# Fitting a nanobody to a bacterial ArsR-type domain

The surface this nanobody covers consists of two helical stretches, the loop between them and the edge of a nearby strand. It belongs to a bacterial HTH ArsR-type domain-containing protein. All structures and effects on binding here are computed estimates that no experiment has tested.

Target: MQMAHNGTMSPEALILVAARFKVLAEPTRLQILQLLRNGEASVNELTEAVASTQPNVSKHLRVLQEADLVARRQDGNNVFYSIADKTVFKLCDVVCGSLKNKFEEQAAIFA

Starting nanobody: DVQLQASGGGSVQAGGSLRLSCVASQNITSFNSMGWYRQVPGSQRERVALIKGDSTEYAGSVEGRFTISRDNAKNSIYLQMNNLKPEDSAVYYCRALYGAFYWGQGTQVTVSS

This is the structural model for those sequences.
């Protein structure tokens, strides 16, 4: 049995990394991040695009903000969100690329 | 990736008219919505007009003066701006929603009194 006492990350780092993946393990939150890729958007605009309720979208935005993935800006009566950590897209692009390659390999078996 | 090209800006005297055009790089019939936004330097970008399916929406400040329209055959939307006022001076942007938000480059509208 391997005792994992001397990894490349501290126990504290492992908790933080796992928490980041847990935040990203939600299709609605991934969709919100993609919608914000090219600039900020209001809560109303995000709600329209996600085709969900405003309370549900606001809940996901709060989770993303608490994880420092999005930033909130208030301008009068309007609230806007923007990407706070662009490196999240590098992670998503790697995962998407890997999945695409897997499905293309599976499709090629039947060609 | 959707590319949008806005054009039709220029200078006009108050009371005049302009027509803005926005051409998409692909078929727009599958887009969730398209719209026009404007921004004055130092201010926030504001929505001017939106077209979504058969519905249109306008900011109160432009209602009755501006008309958004769509030509699917040309992959384009338009903004007809009538009775222009100096406060309409801004950089105008078109936006499409198609899985994400896509923005065109701005076109300057200047209304002199």
């Amino acid at each position: 049995m391997q005792m994992a006492h001397n990894g490349t990350m501290s126990p504290e780092a492992l908790i933080l990394v796992a928490a980041r993946f847990k935040v990203l393990a939600e299709p609605t939150r991934l969709q919100i991040l993609q919608l914000l890729r090219n600039g900020e958007a209001s809560v109303n605009e995000l709600t329209e695009a996600v085709a969900s309720t405003q309370p549900n979208v606001s809940k996901h935005l709060r989770v993303l903000q608490e994880a420092d993935l999005v930033a909130r800006r208030q301008d009068g009566n309007n609230v806007f969100y923007s990407i706070a950590d662009k490196t999240v897209f590098k992670l998503c692009d790697v995962v998407c690329g890997s999945l695409k390659n897997k499905f293309e390999e599976q499709a090629a078996i039947f060609a | 990736d959707v590319q949008l090209q806005a054009s039709g800006g220029g200078s006009v005297q108050a009371g005049g008219s302009l027509r803005l055009s926005c051409v998409a790089s692909q078929n727009i019939t599958s887009f969730n919505s398209m719209g026009w936004y404007r921004q004055v330097p130092g201010s926030q970008r504001e929505r001017v007009a939106l077209i979504k399916g058969d519905s249109t929406e306008y900011a109160g400040s432009v209602e009755g003066r501006f008309t958004i329209s769509r030509d699917n055959a040309k992959n384009s939307i338009y903004l007809q701006m009538n009775n222009l006022k100096p406060e309409d001076s801004a950089v105008y942007y078109c936006r499409a929603l198609y899985g994400a938000f896509y923005w065109g480059q701005g076109t300057q509208v200047t209304v002199s009194s």

Numbering runs sequentially along each chain, without an antibody scheme. Every replacement is made in the binder and compared with the template, the best design so far. The first template is the starting nanobody, which has no reliable modeled placement on the target.

## Round 1

With S to W at position 33, G to N at 99 and A to S at 100, the binder's predicted hold on the target is stronger. A defined complex appears. In CDR3, S100 hydrogen-bonds to target N38 and to the backbone of Q34, L35 and N38, and rests against L35 and N38. Binder N99 only grazes target Q34 and L35, while W33 in CDR1 makes no lasting contact. Credit cannot be divided among the replacements, and all carry forward.

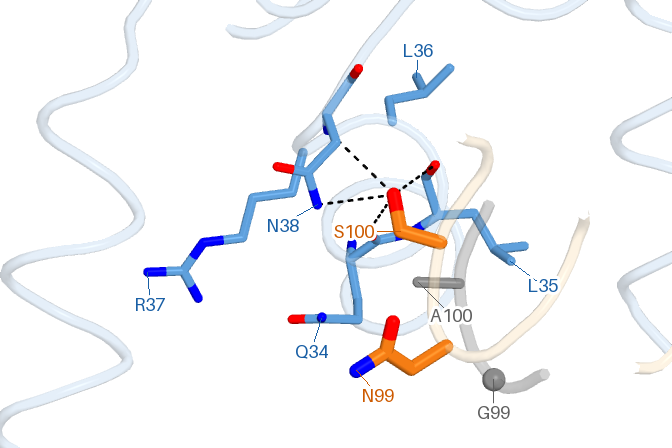
A to S at 100 and G to N at 99 beside target Q34, L35 and N38, with old side chains gray, new ones orange and target residues blue. Here and below, any dashes link polar atoms that lie close in one sampled model; the description keeps to bonds found in a majority of the models.

## Round 2

After L to A at position 97, the binder is predicted to hold on much more tightly than the template does. This CDR3 leucine packed against target A49, which alanine only brushes. Binder N32 now packs against A49 and hydrogen-bonds to its backbone, and W33 bonds to the backbone of target E45. Removing bulk probably lets CDR1 settle onto the helix. Binder Q44 loses its bond to target N78, and S100 and Y102 stop packing against target N38. This variant becomes the template.

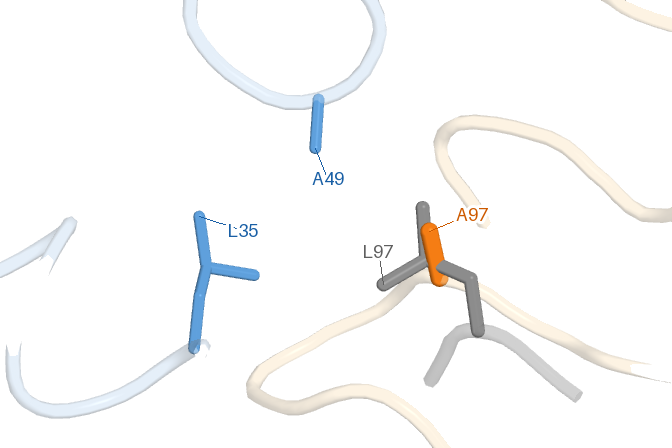
L to A at 97, with target L35 and A49.

## Round 3

The variant with N to S at position 32 and S to A at 100 is predicted to bind better. S32 keeps asparagine's contacts with target A49. A100 gives up serine's hydrogen bonds and packs against target L35 and R37. That arginine also gains a salt bridge with binder D1 and hydrogen bonds with Y102 and the N99 backbone, which may outweigh the loss. Neither replacement is isolated, and both enter the template.

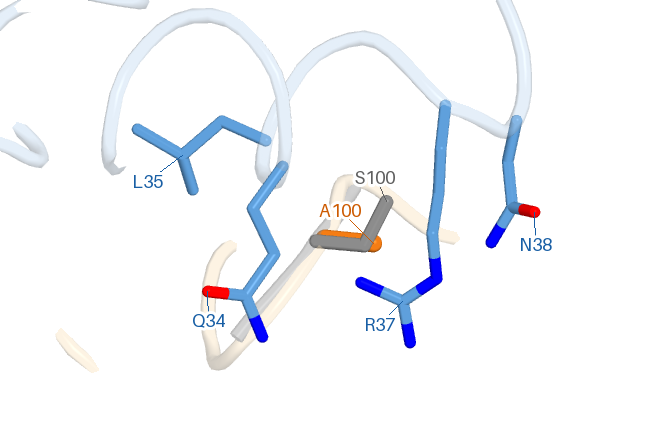
S to A at 100, with target Q34, L35, R37 and N38.

## Round 4

With W to S at position 33 and Y to N at 98, the predicted hold is much weaker. The binder no longer docks reliably. W33 lay across target E45, E48 and A49, whereas Y98 in CDR3 only skimmed target L35. Losing the tryptophan is the likelier cause, though the pairing leaves this open. The template stays.

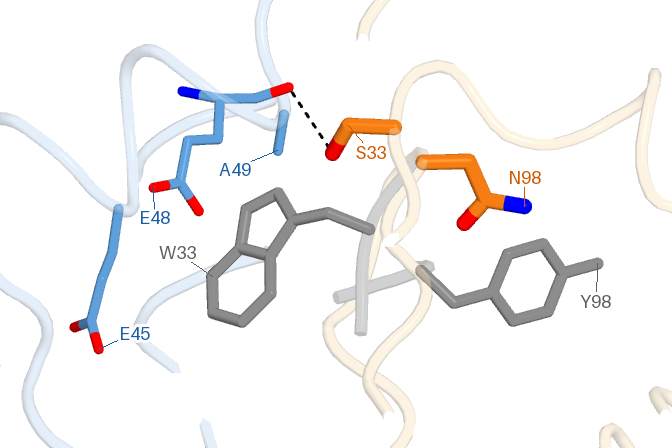
W to S at 33 and Y to N at 98, with target E45, E48 and A49.

## Round 5

After W to Q at position 33, the modeled binder holds on far more loosely than the template, with no dependable placement. Glutamine can donate a hydrogen bond, as tryptophan does to the target's E45 backbone, but it lacks the broad ring that probably steadies CDR1 on the helix. W33 stays.

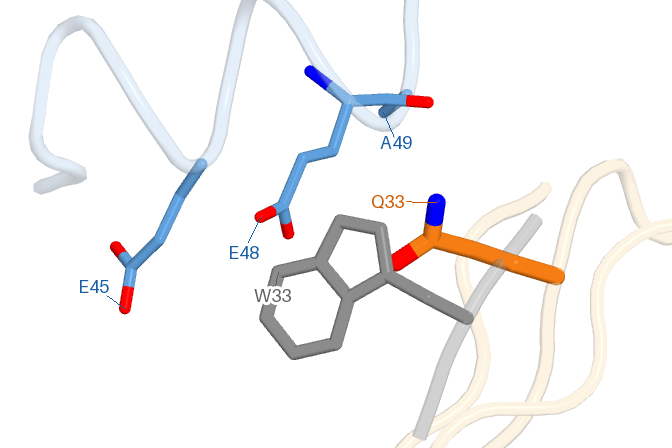
W to Q at 33, with target E45, E48 and A49.

## Round 6

The variant with S to W at position 32 is expected to bind much worse. Tryptophan preserves the contacts with target A49, but the damage appears elsewhere: binder W33, F101 and Y102 lose hydrogen bonds to target E45, N38 and R37, respectively. The bulky ring may nudge both loops out of position. S32 stays.

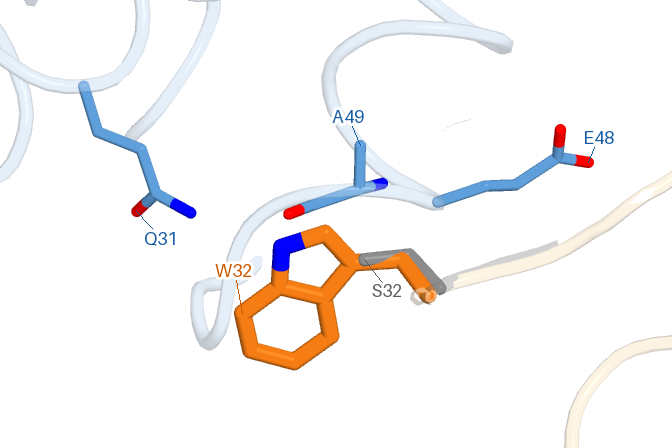
S to W at 32, with target Q31, E48 and A49.

## Round 7

With N to P at position 99, A to V at 100 and F to L at 101, the computed hold is much weaker. Binder F101 packed against target L35, A41, E45, L46 and A49. Leucine keeps the backbone bonds to L35 and N38 but packs only against L35 and A41. P99 and V100 now lean on target Q34, and target R37 loses its links to binder D1, Y102 and the backbone at 99. Any of these changes could contribute, and none is kept.

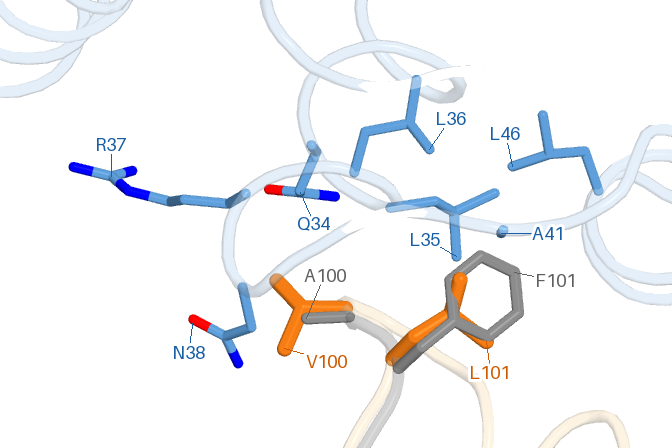
F to L at 101 and A to V at 100, with target Q34, L35, R37, N38, A41 and L46.

## Round 8

After S to R at position 32 and F to S at 101, the binder is predicted to hold on far more loosely than the template. No convincing complex forms. Serine cannot fill the largely nonpolar patch around target L35 and L46, and arginine may crowd target A49. Their effects cannot be separated, and the template stays.

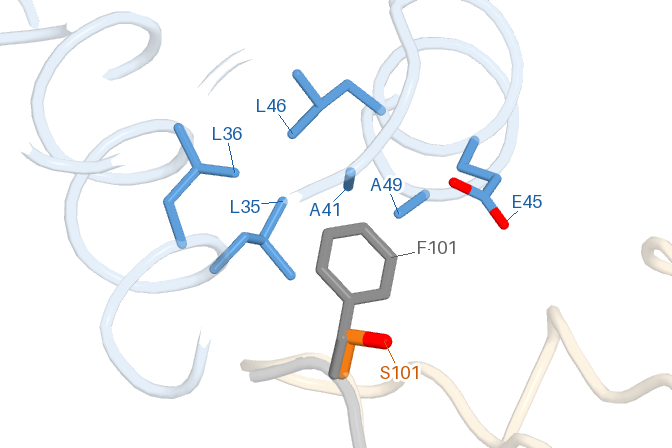
F to S at 101 near target L35, A41, L46 and A49, with the variant laid onto the earlier design's pose.

## Round 9

The variant with only W to S at position 33 is predicted to bind much worse. Serine scarcely reaches target E48 and A49, and the binder shifts. Its Y37 trades a hydrogen bond with target E45 for one with E48, L50 packs against E48, and K52 bonds to the target's T47 backbone. Binder D1 loses its salt bridge and S32 its packing. The new contacts apparently cannot make up for the ring, so W33 stays.

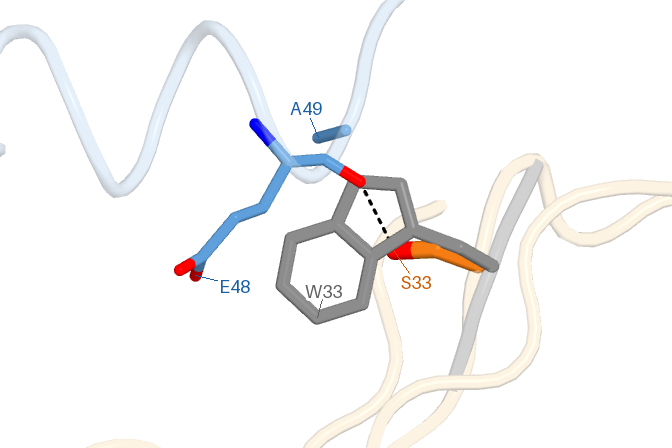
W to S at 33 near target E48 and A49, with the old binder laid onto the new pose.

## Round 10

With F to V at position 101, the predicted hold is much weaker, and reliable docking is lost. Valine is nonpolar but probably too short to span the patch from target L35 to L46 and A49. Greasiness alone seems insufficient, and F101 stays.

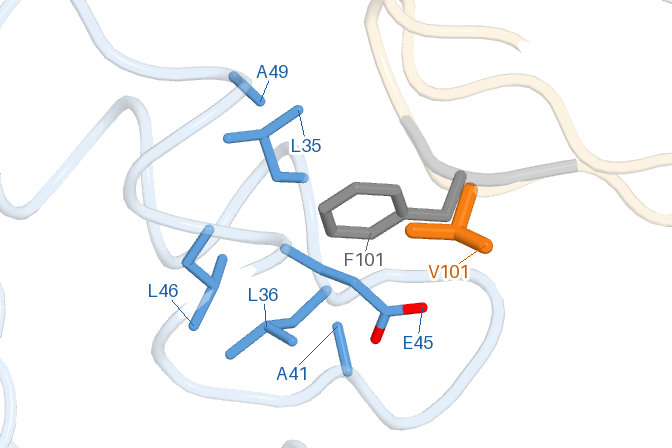
F to V at 101 near target L35, A41, L46 and A49, with the variant laid onto the earlier design's pose.

## Round 11

After S to N at position 32, W to E at 33 and N to G at 99, the modeled binder holds on far more loosely than the template and finds no settled placement. Glutamate removes the ring and would put negative charge near target E45 and E48. That is a plausible cause, though not an isolated one. The template stays.

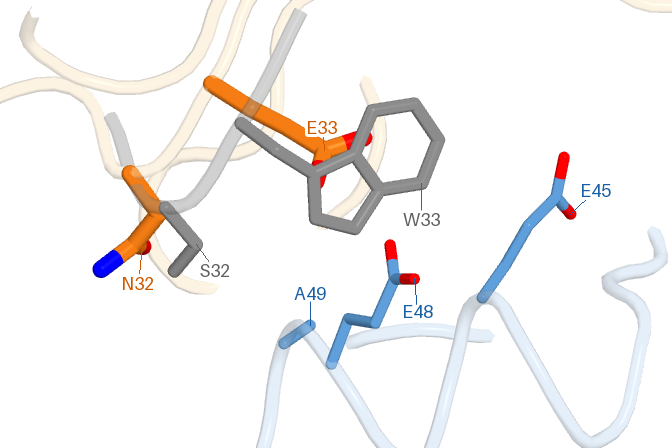
W to E at 33 and S to N at 32, with target E45, E48 and A49.

## Round 12

The variant with W to Y at position 33 is expected to bind much worse. Tyrosine still packs against target E48 and A49 but loses both the packing and the backbone bond at E45. Tryptophan's larger ring and the position of its NH appear to matter beyond simple aromaticity. W33 stays.

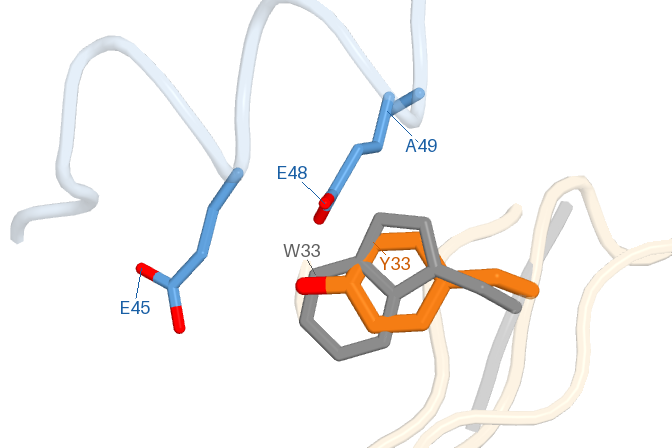
W to Y at 33, with target E45, E48 and A49.

## Round 13

With T to S at position 29, S to T at 30 and W to P at 33, the computed hold is much weaker. CDR1 positions 29 and 30 make no lasting contact before or after. Proline meets target E48 and A49 but misses E45, while binder S32 lets go of A49 and N99 loses its bond to target R37. Proline is the likeliest cause, and none of these replacements is kept.

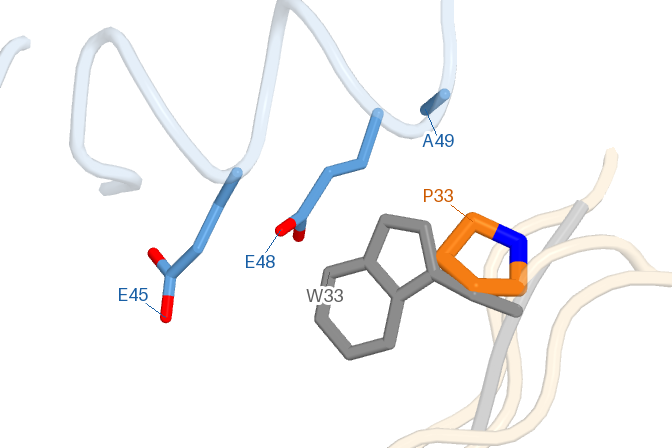
W to P at 33, with target E45, E48 and A49.

## Round 14

After S to E at position 32, W to S at 33 and N to G at 99, the binder is predicted to hold on far more loosely than the template. Its placement becomes uncertain. Serine at 33 was already costly alone, so this says little about the other replacements. The template stays.

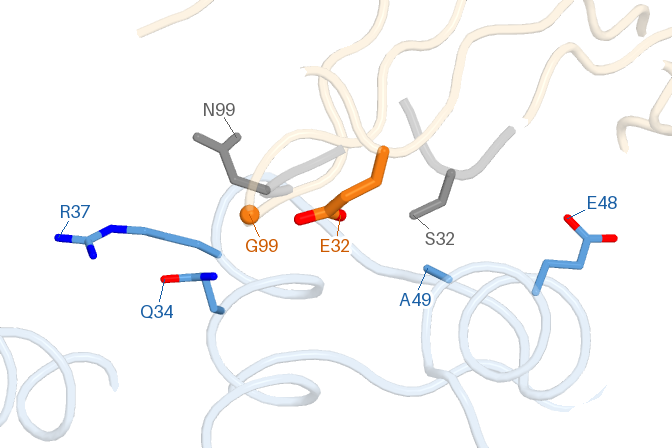
N to G at 99 and S to E at 32, with target Q34, R37, E48 and A49.

## Round 15

The variant with A to V at position 100 is predicted to bind worse. Valine packs against target Q34 and N38 instead of L35 and R37. Binder D1 and N99 lose their links to R37, and F101 its backbone bond to N38, suggesting that the branched side chain displaces CDR3. The loss is milder than in round 7, where the accompanying replacements probably added harm. A100 stays.

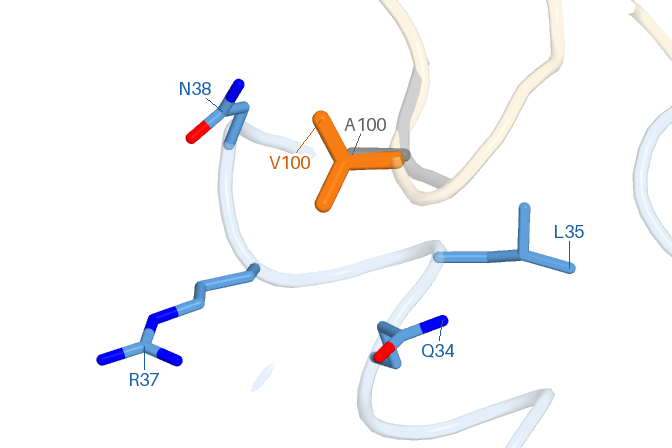
A to V at 100, with target Q34, L35, R37 and N38.

## Round 16

With S to N at position 32 and N to G at 99, the predicted hold is much weaker. N32 keeps the contacts with target A49. G99 loses the backbone bond to target R37 and only grazes Q34, L35 and R37. Glycine has the backbone atoms for that bond, so added flexibility may be responsible, although neither replacement is tested alone. The template stays.

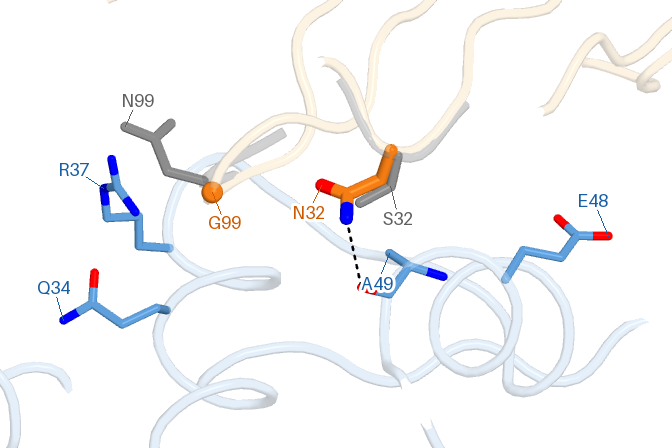
N to G at 99 and S to N at 32, with target Q34, R37, E48 and A49.

## Round 17

After F to N at position 101, the modeled binder holds on far more loosely than the template, without a credible docked position. A small polar amide is probably a poor match for target L35, A41 and L46. F101 stays.

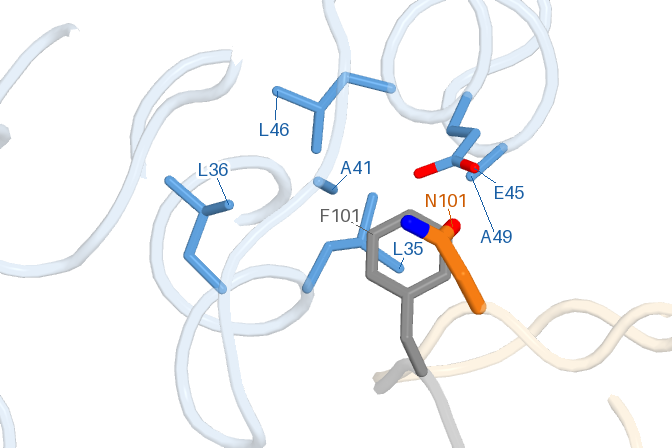
F to N at 101, with target L35, A41, L46 and A49.

## Round 18

The variant with N to F at position 99 and A to G at 100 is expected to bind much worse. F99 packs against target Q34 without the backbone bond to R37, and G100 merely brushes Q34, L35 and N38. Binder D1 loses its salt bridge, and S32 its bond to target A49. Either replacement could unsettle the loop, and neither is kept.

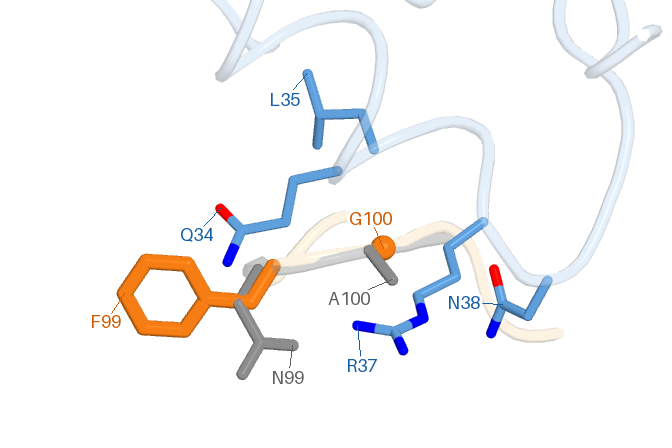
A to G at 100 and N to F at 99, with target Q34, L35, R37 and N38.

## What this target wants

The best design is the template from round 3, with a confidently modeled interface and far better predicted binding than the start. It gains S32, W33, A97 and N99, while position 100 returns to its original alanine.

Final nanobody: DVQLQASGGGSVQAGGSLRLSCVASQNITSFSWMGWYRQVPGSQRERVALIKGDSTEYAGSVEGRFTISRDNAKNSIYLQMNNLKPEDSAVYYCRAAYNAFYWGQGTQVTVSS

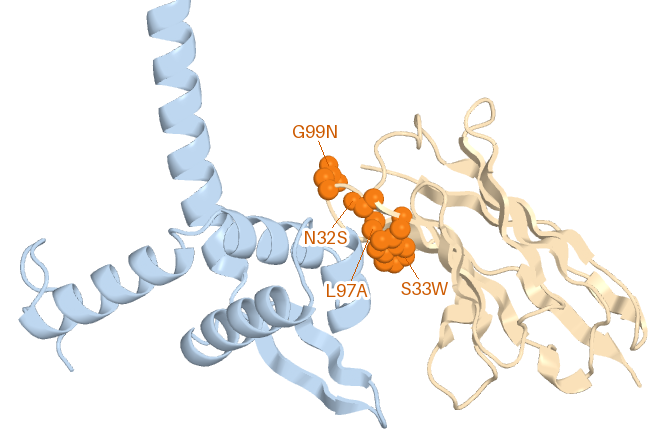
The whole final complex, with the target pale blue, the binder pale orange and side chains that differ from the start as orange spheres.

The predictions favor two large aromatic anchors on the binder. W33 covers target E45, E48 and A49 and bonds to the E45 backbone. F101 spans the patch formed by target L35, A41, E45, L46 and A49, with backbone bonds to L35 and N38.

Around these anchors, small side chains fare best: alanine at 97, apparently leaving room for CDR1, serine at 32 against target A49, and alanine at 100 against target L35 and R37. Asparagine at 99 is favored too, though it is never tested alone.

Polar contacts complete the modeled interface. Target R37 engages binder D1, N99 and Y102. Target E45 pairs with binder R95 and Y37, and target E48 with binder R47 and, through its backbone, K52. Binder E57 sits near the like-charged E48, a possible liability that remains unexplored.

The predictions argue against smaller or non-aromatic side chains at 33 and 101, against bulk at 32, 97 and 100, and against CDR3 replacements that loosen the contacts around target R37.